Side-chain replacements in a minibinder against a HEAT repeat protein

The target is a HEAT repeat domain-containing protein from a Gammaproteobacteria bacterium.

Target sequence: MRYLSITIFLTVTSLWAVPAFPADGDVIDLLQGYEWQLPEEKLRLIGPDVYKPLLAIADDEQQVNFIRARAALALTIFPNDEVLEYFEREITLGKDSLRRRQLVQDFCTAFLQRNPAKVESMLIPLLKEPDARLRSNAARCLQEVDSDESKKALTSYGATISETWEARAAGFKPELKM

Starting binder: MDEDKERLKRLFERYLKENPEVDDEEEALDILEEFILRNLESGGTEEDNERFFKENKPFFLSIFKEIRKKQ

Here is the predicted structure of the unmutated complex.
Amino acid sequence: MRYLSITIFLTVTSLWAVPAFPADGDVIDLLQGYEWQLPEEKLRLIGPDVYKPLLAIADDEQQVNFIRARAALALTIFPNDEVLEYFEREITLGKDSLRRRQLVQDFCTAFLQRNPAKVESMLIPLLKEPDARLRSNAARCLQEVDSDESKKALTSYGATISETWEARAAGFKPELKM
Amino acid sequence: MDEDKERLKRLFERYLKENPEVDDEEEALDILEEFILRNLESGGTEEDNERFFKENKPFFLSIFKEIRKKQ
């Protein structure tokens, strides 16, 4: 080594090879496949920031629907504040009943244990939705929230149910009709 | 039967065989909706999913009834 001028830079300043960040296309490849199952281990190996391209995919209205749905499921691995805001927005403002029903289930999976108060505040209003499957999905999750407010809401909702299948799907026990 | 319908049929049959407690048609249809949402590859829109569901609902209900008839 013979560099005697201001160019005495650490040889460790050789070109910083920034690791290639996963592009949206690389993450999309993990969301494809015949009889697809959530590749949780592979997603975690990429790193915790993989939720960012997953959010971009889930929010992309130009993306095919099954890929968006798979991305939303994958977001449940990373239950951070940005992912919480995604679920809140799409459950509240979404127009597609199939998607909303599934997002409620995914939301419950991701956030029930971490933020039961938020789950409660989001799902209690859904007990009055015109969509019976959306009501029962929300109620099934609320059965696991141990609070007086959830119990009151579930009691009030249960009194309105006319169909046996809805009561079962909502998590009411068959012998507890009175 | 096209590739998507065949895939969904296999997923639906396997789930029902592995989950005998699913004994109600509306519950079976909820499961079908989940599988359509995540596995219908030929559709690019939410309208495609609804069309597939409406067009194929009788077919999948007949599968449900046949599997549950065998107990």

All structures and effects described here are a model's predictions, plausible but untested by experiment.

The first variant, E3R in the binder's first helix, is predicted to improve binding. Glu3 has no lasting contact with the target, whereas Arg3 lies against the target's Tyr34 and forms a backbone hydrogen bond with it. The longer side chain probably helps by reaching the aromatic ring. This variant becomes the incumbent.

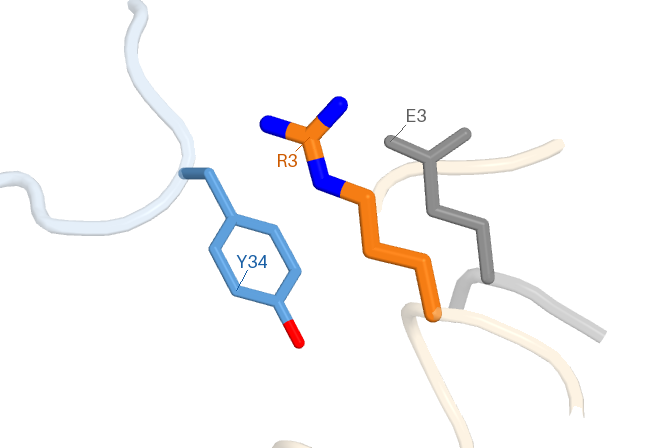
E3R beside the target's Tyr34, with the old side chain in gray, the new one in orange and target residues in blue. Dashes in these pictures mark polar contacts in a single prediction; the description keeps to bonds found in a majority of the models.

E27K+R38V, both in the second helix, ranks about level with the incumbent. Lys27 gives up Glu27's packing on the target's Trp165 and its salt bridge to Arg168. Val38 trades the target's Gln102 and Asp106 for Ala69 and Arg70. The binder also shifts, so the individual effects are unclear, and the pair is not kept.

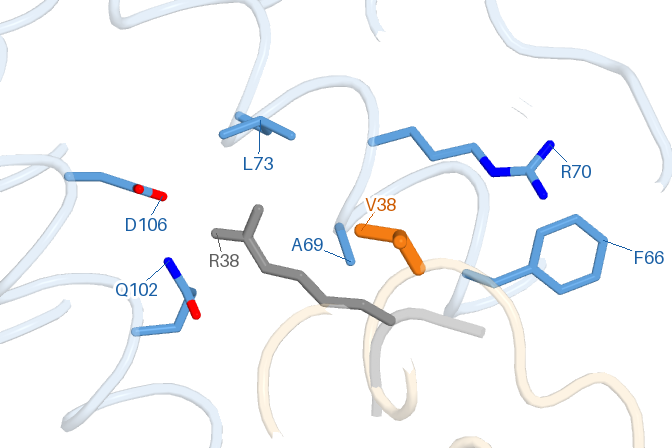
R38V with the target's Ala69, Arg70, Gln102 and Asp106.

E41Y, in the loop after the second helix, comes out behind in the prediction. Glu41 rests on the target's Phe66 and pairs with Arg70. Tyrosine keeps Phe66 and adds Gly33 and Tyr34, but offers Arg70 only a hydrogen bond. The charge seems to be worth more than the extra packing.

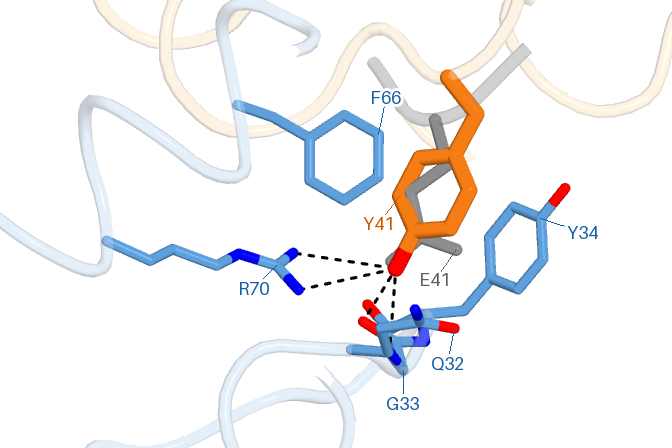
E41Y among the target's Gly33, Tyr34, Phe66 and Arg70.

I31D+L40M is expected to be a weaker binder. Ile31 only grazes the target's Arg133, and Asp31 forms a salt bridge with it, but the binder's Glu34 loses its bridges to Arg101 and Arg133. Met40, like the leucine before it, just brushes the target's Phe66. The new ion pair may simply compete with existing ones, though either replacement could be responsible.

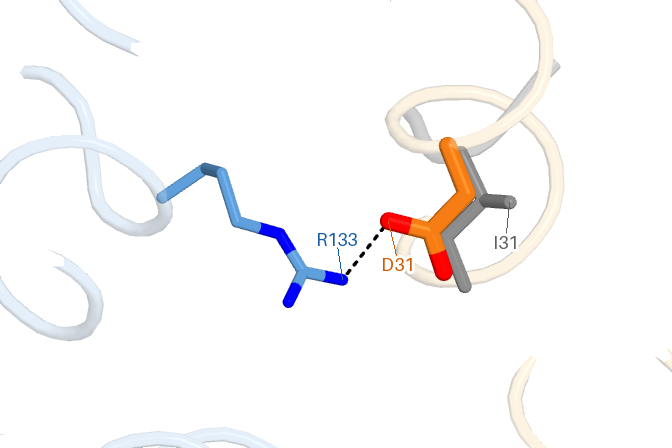
I31D next to the target's Arg133.

E21K, in the loop before the second helix, ranks lower. Glu21 lies against the target's Arg168, while Lys21 finds no stable partner, and the binder's Asp24 and Glu27 come away from Trp165. A positive charge is plausibly unwelcome near that arginine.

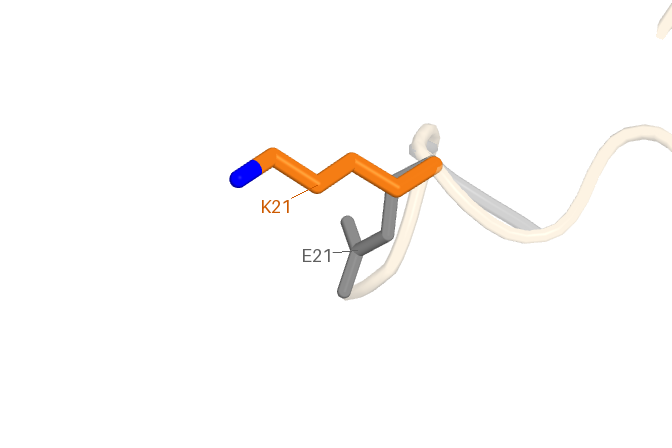
E21K, with the earlier binder overlaid on the new pose and no target residue near enough to show.

E41P is predicted to impair binding. Proline touches the target's Tyr34 and Phe66 but cannot replace the glutamate's salt bridge to Arg70. Tyrosine loses that bridge too, which strengthens the case for an acid here.

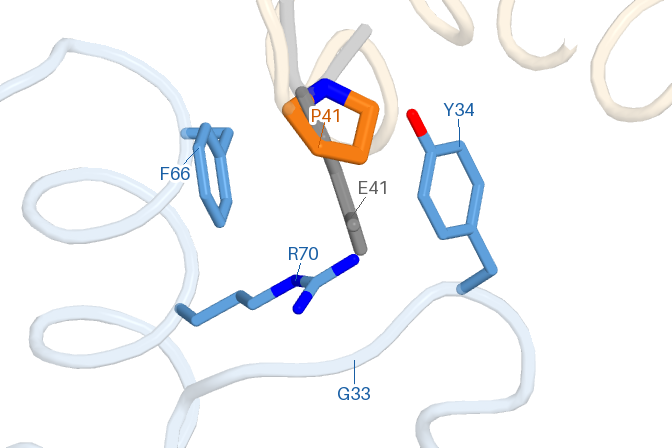
E41P with the target's Tyr34, Phe66 and Arg70.

With I31Q, the design falls far behind in the prediction. Gln31 loses only a marginal contact with the target's Arg133, too little to explain the drop. The binder's Asp30 and Glu34 also lose contacts with Arg101, so isoleucine may help indirectly by keeping the second helix in place.

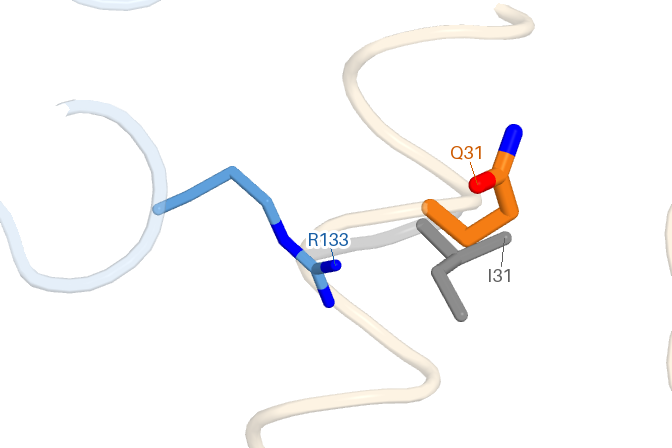
I31Q near the target's Arg133.

E27A is expected to be a much weaker binder, and the model cannot place it on the target with confidence. Alanine is too short to reproduce Glu27's packing on the target's Trp165 and has no charge to offer Arg168. Those contacts look important, although the earlier variant with Lys27 and Val38 held level without them.

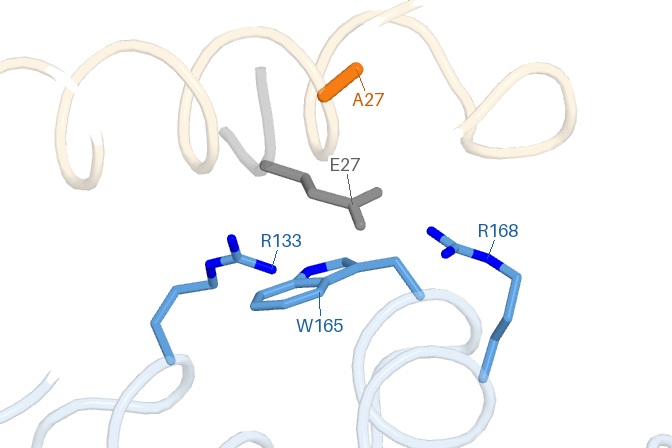
E27A overlaid on the earlier design's pose, with the target's Arg133, Trp165 and Arg168.

E34D+E41P ranks lower than the incumbent. Glu34, in the second helix, bridges the target's Arg101 and Arg133, whereas the shorter aspartate only skims Leu98 and Arg101. Pro41 again lacks the bridge to Arg70. Since E41P is unfavorable alone, the aspartate's share is uncertain.

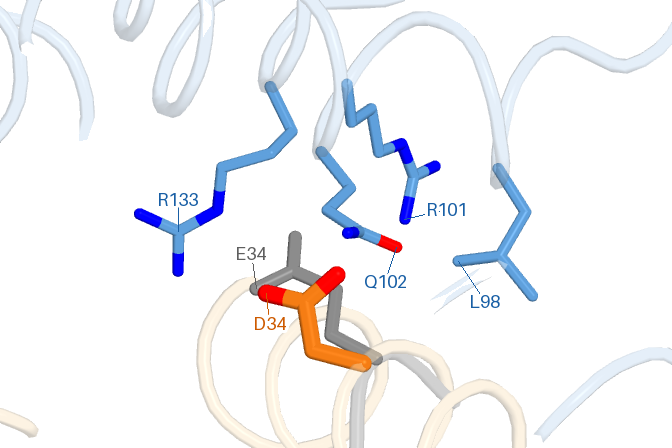
E34D with the target's Leu98, Arg101 and Arg133.

E27I comes out behind in the prediction. Isoleucine sits against the target's Arg168 and Ala169, but the Trp165 contact and the salt bridge are gone. Hydrophobic contact apparently does not make up for what glutamate provides.

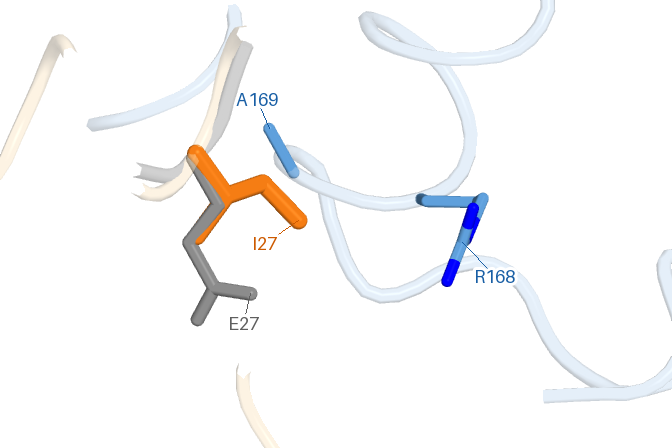
E27I with the target's Arg168 and Ala169, the earlier binder overlaid on the new pose.

E34L is predicted to impair binding. Leucine forfeits the salt bridges to the target's Arg101 and Arg133 and makes only glancing contact with Gln102 and Gln105. The binder's Glu33 picks up Arg101, seemingly without compensating. This isolated change suggests that the basic patch favors an acid at position 34.

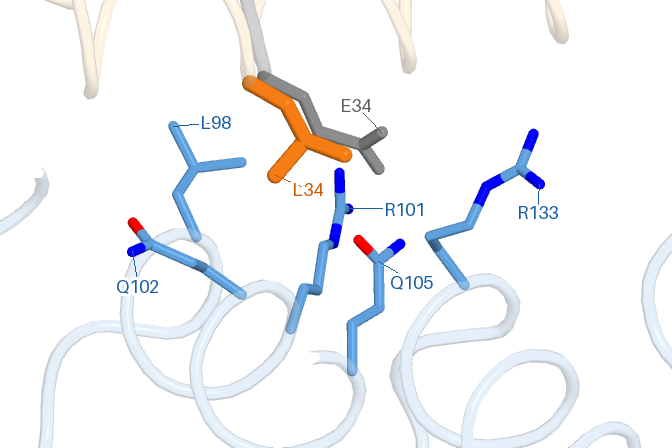
E34L among the target's Arg101, Gln102, Gln105 and Arg133.

R3K ranks lower despite keeping the charge. Lysine loses the packing and backbone hydrogen bond with the target's Tyr34, and the binder shifts. Arginine's advantage probably lies in its reach and flat guanidinium group, which suits an aromatic ring.

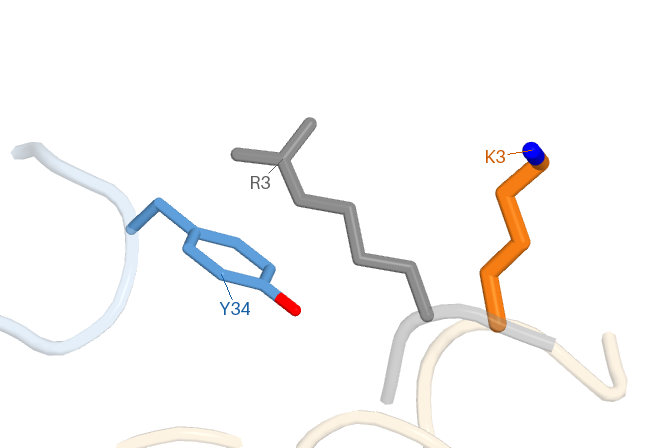
R3K beside the target's Tyr34.

I31W+E34Q is expected to be a far weaker binder. For all its bulk, Trp31 hardly meets the target, just brushing Gln105. Gln34 has glutamate's length without its charge, and swaps the arginine salt bridges for faint contacts with the target's Gln105 and Asn137. Both positions have been sensitive alone, so both may contribute.

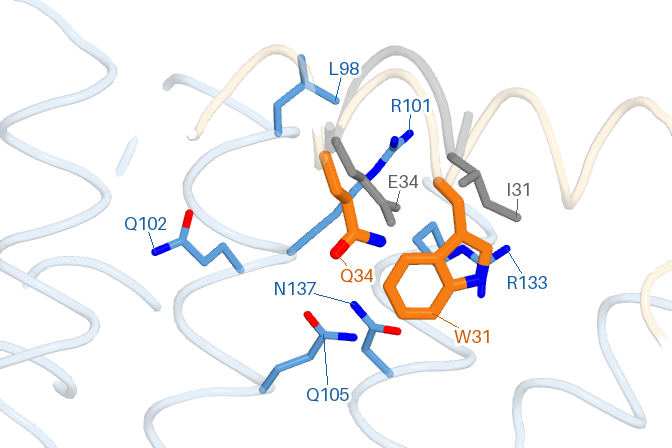
I31W+E34Q with the target's Arg101, Gln105, Arg133 and Asn137.

R38V on its own comes out ahead in the prediction and becomes the incumbent. Arg38's packing on the target's Gln102 and salt bridge to Asp106 give way to a backbone hydrogen bond with Arg70. The binder's Glu34 also gains the target's Leu98, and its Thr45 gains Asn65. A small neutral residue may let the helix settle better on this arginine-rich surface. In hindsight, E27K probably cancelled this benefit in the earlier pair.

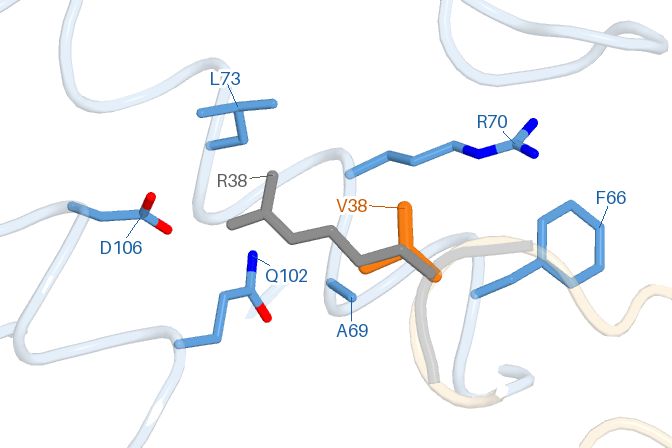
R38V with the target's Arg70, Gln102 and Asp106.

R7H+D30S is expected to be a much stronger binder and takes over as the incumbent. In the first helix, His7 keeps Arg7's contact with the target's Tyr34, and also packs against Glu35 and hydrogen-bonds to its backbone. In the second, Ser30 drops Asp30's salt bridge to the target's Arg101 but keeps the backbone hydrogen bond to it and the packing on Arg133. The binder's Asp4, Asn39 and Glu41 gain hydrogen bonds to Tyr34, Arg70 and Gly33, respectively. A closer fit around the target's Tyr34 loop is a plausible cause, but neither replacement is tested alone.

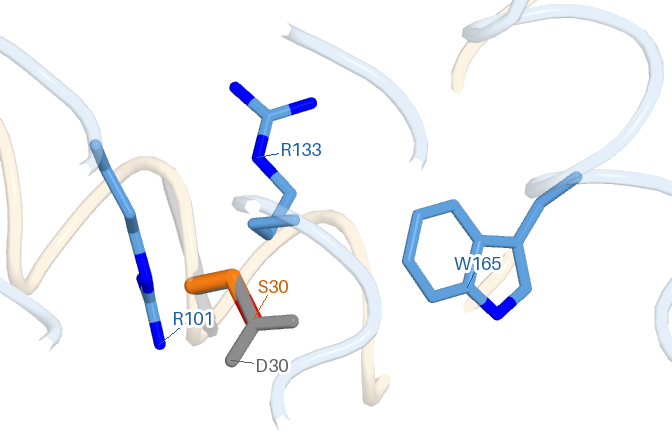
D30S with the target's Arg101, Arg133 and Trp165.

E27L ranks far lower, with no reliable placement on the target. Leucine cannot form Glu27's salt bridge to the target's Arg168. Alanine, isoleucine and leucine all lose ground here, pointing to a preference for the acid, though the contacts do not explain why isoleucine suffers less.

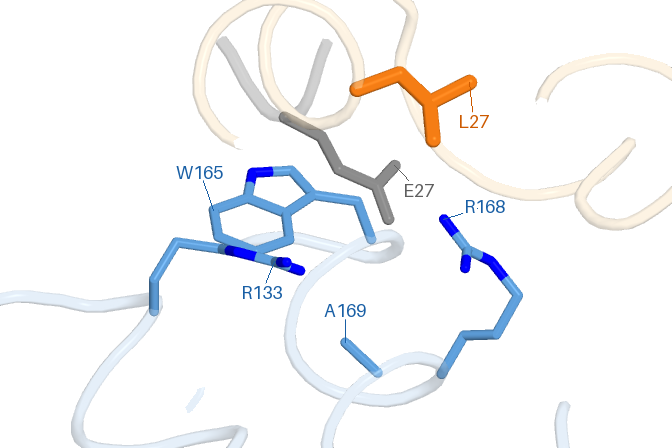
E27L overlaid on the earlier design's pose, with the target's Trp165, Arg168 and Ala169.

L37P+E46V is predicted to impair binding. Leu37 lies against the target's Asn65 and Leu98, while Pro37 touches Gln102 instead and may distort the second helix. In the third helix, Val46 replaces a like-charge approach to the target's Asp96 with packing. That looks helpful, but any benefit is hidden in the pair.

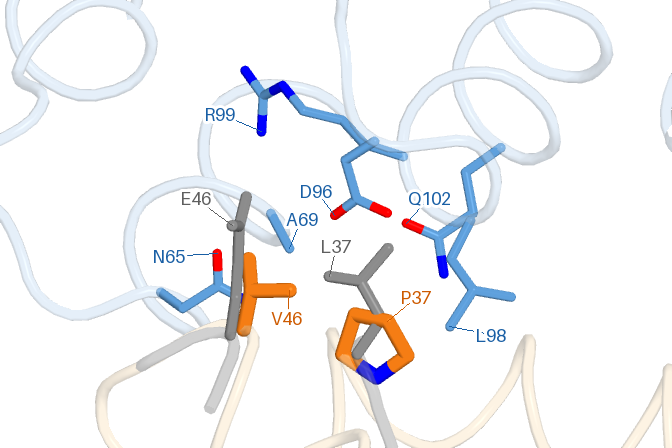
L37P+E46V with the target's Asn65, Asp96, Leu98 and Gln102.

D4Q+E34D comes out behind in the prediction. Gln4, in the first helix, loses Asp4's hydrogen bond to the target's Tyr34. Asp34 keeps the salt bridge to the target's Arg133 but not to Arg101, again suggesting that aspartate is too short to span them. Either loss could account for the result.

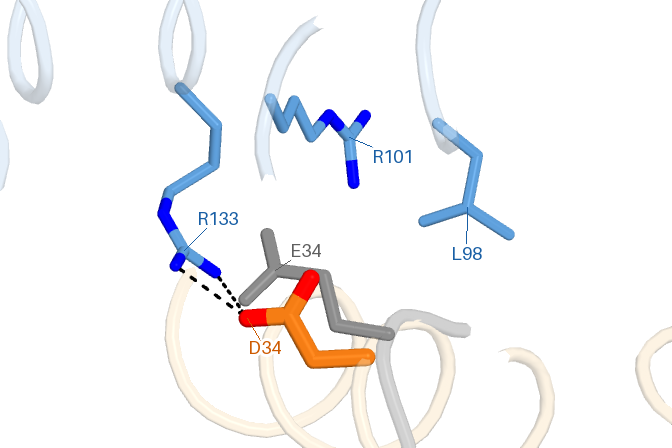
E34D with the target's Leu98, Arg101 and Arg133.

The best design overall carries E3R+R7H+D30S+R38V. It is expected to bind much more strongly than the starting design, and its modelled interface is confident.

Final binder: MDRDKEHLKRLFERYLKENPEVDDEEEALSILEEFILVNLESGGTEEDNERFFKENKPFFLSIFKEIRKKQ

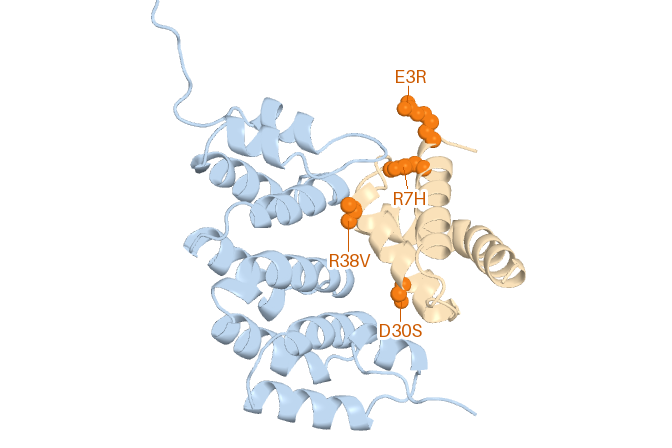
The final complex, with the target in pale blue, the binder in pale orange and the side chains that differ from the start as orange spheres.

The predictions favor a binder whose first helix closely fits the target's Tyr34 and Glu35. That means arginine rather than lysine or glutamate at binder position 3, with Asp4 and His7 alongside and Arg10 and Arg14 pairing with Glu35. The support for Asp4 and His7, as for Ser30 and Leu37, comes only from paired replacements.

Elsewhere, the predictions favor glutamates facing the target's arginines: binder Glu21 and Glu27 at Arg168, with Glu27 also on Trp165, Glu34 between Arg101 and Arg133, and Glu41 at Arg70 and Phe66. Around them, the preferred binder residues are a small polar Ser30, an unchanged Ile31, Leu37 against the target's Leu98, and a compact valine at 38.

The predictions argue against replacing those glutamates with hydrophobic or positive side chains, and against a polar or bulky residue at 31. Shortening Glu34 and putting proline at 37 also look unpromising. An added salt bridge or extra packing is not enough when it costs the interactions already in place.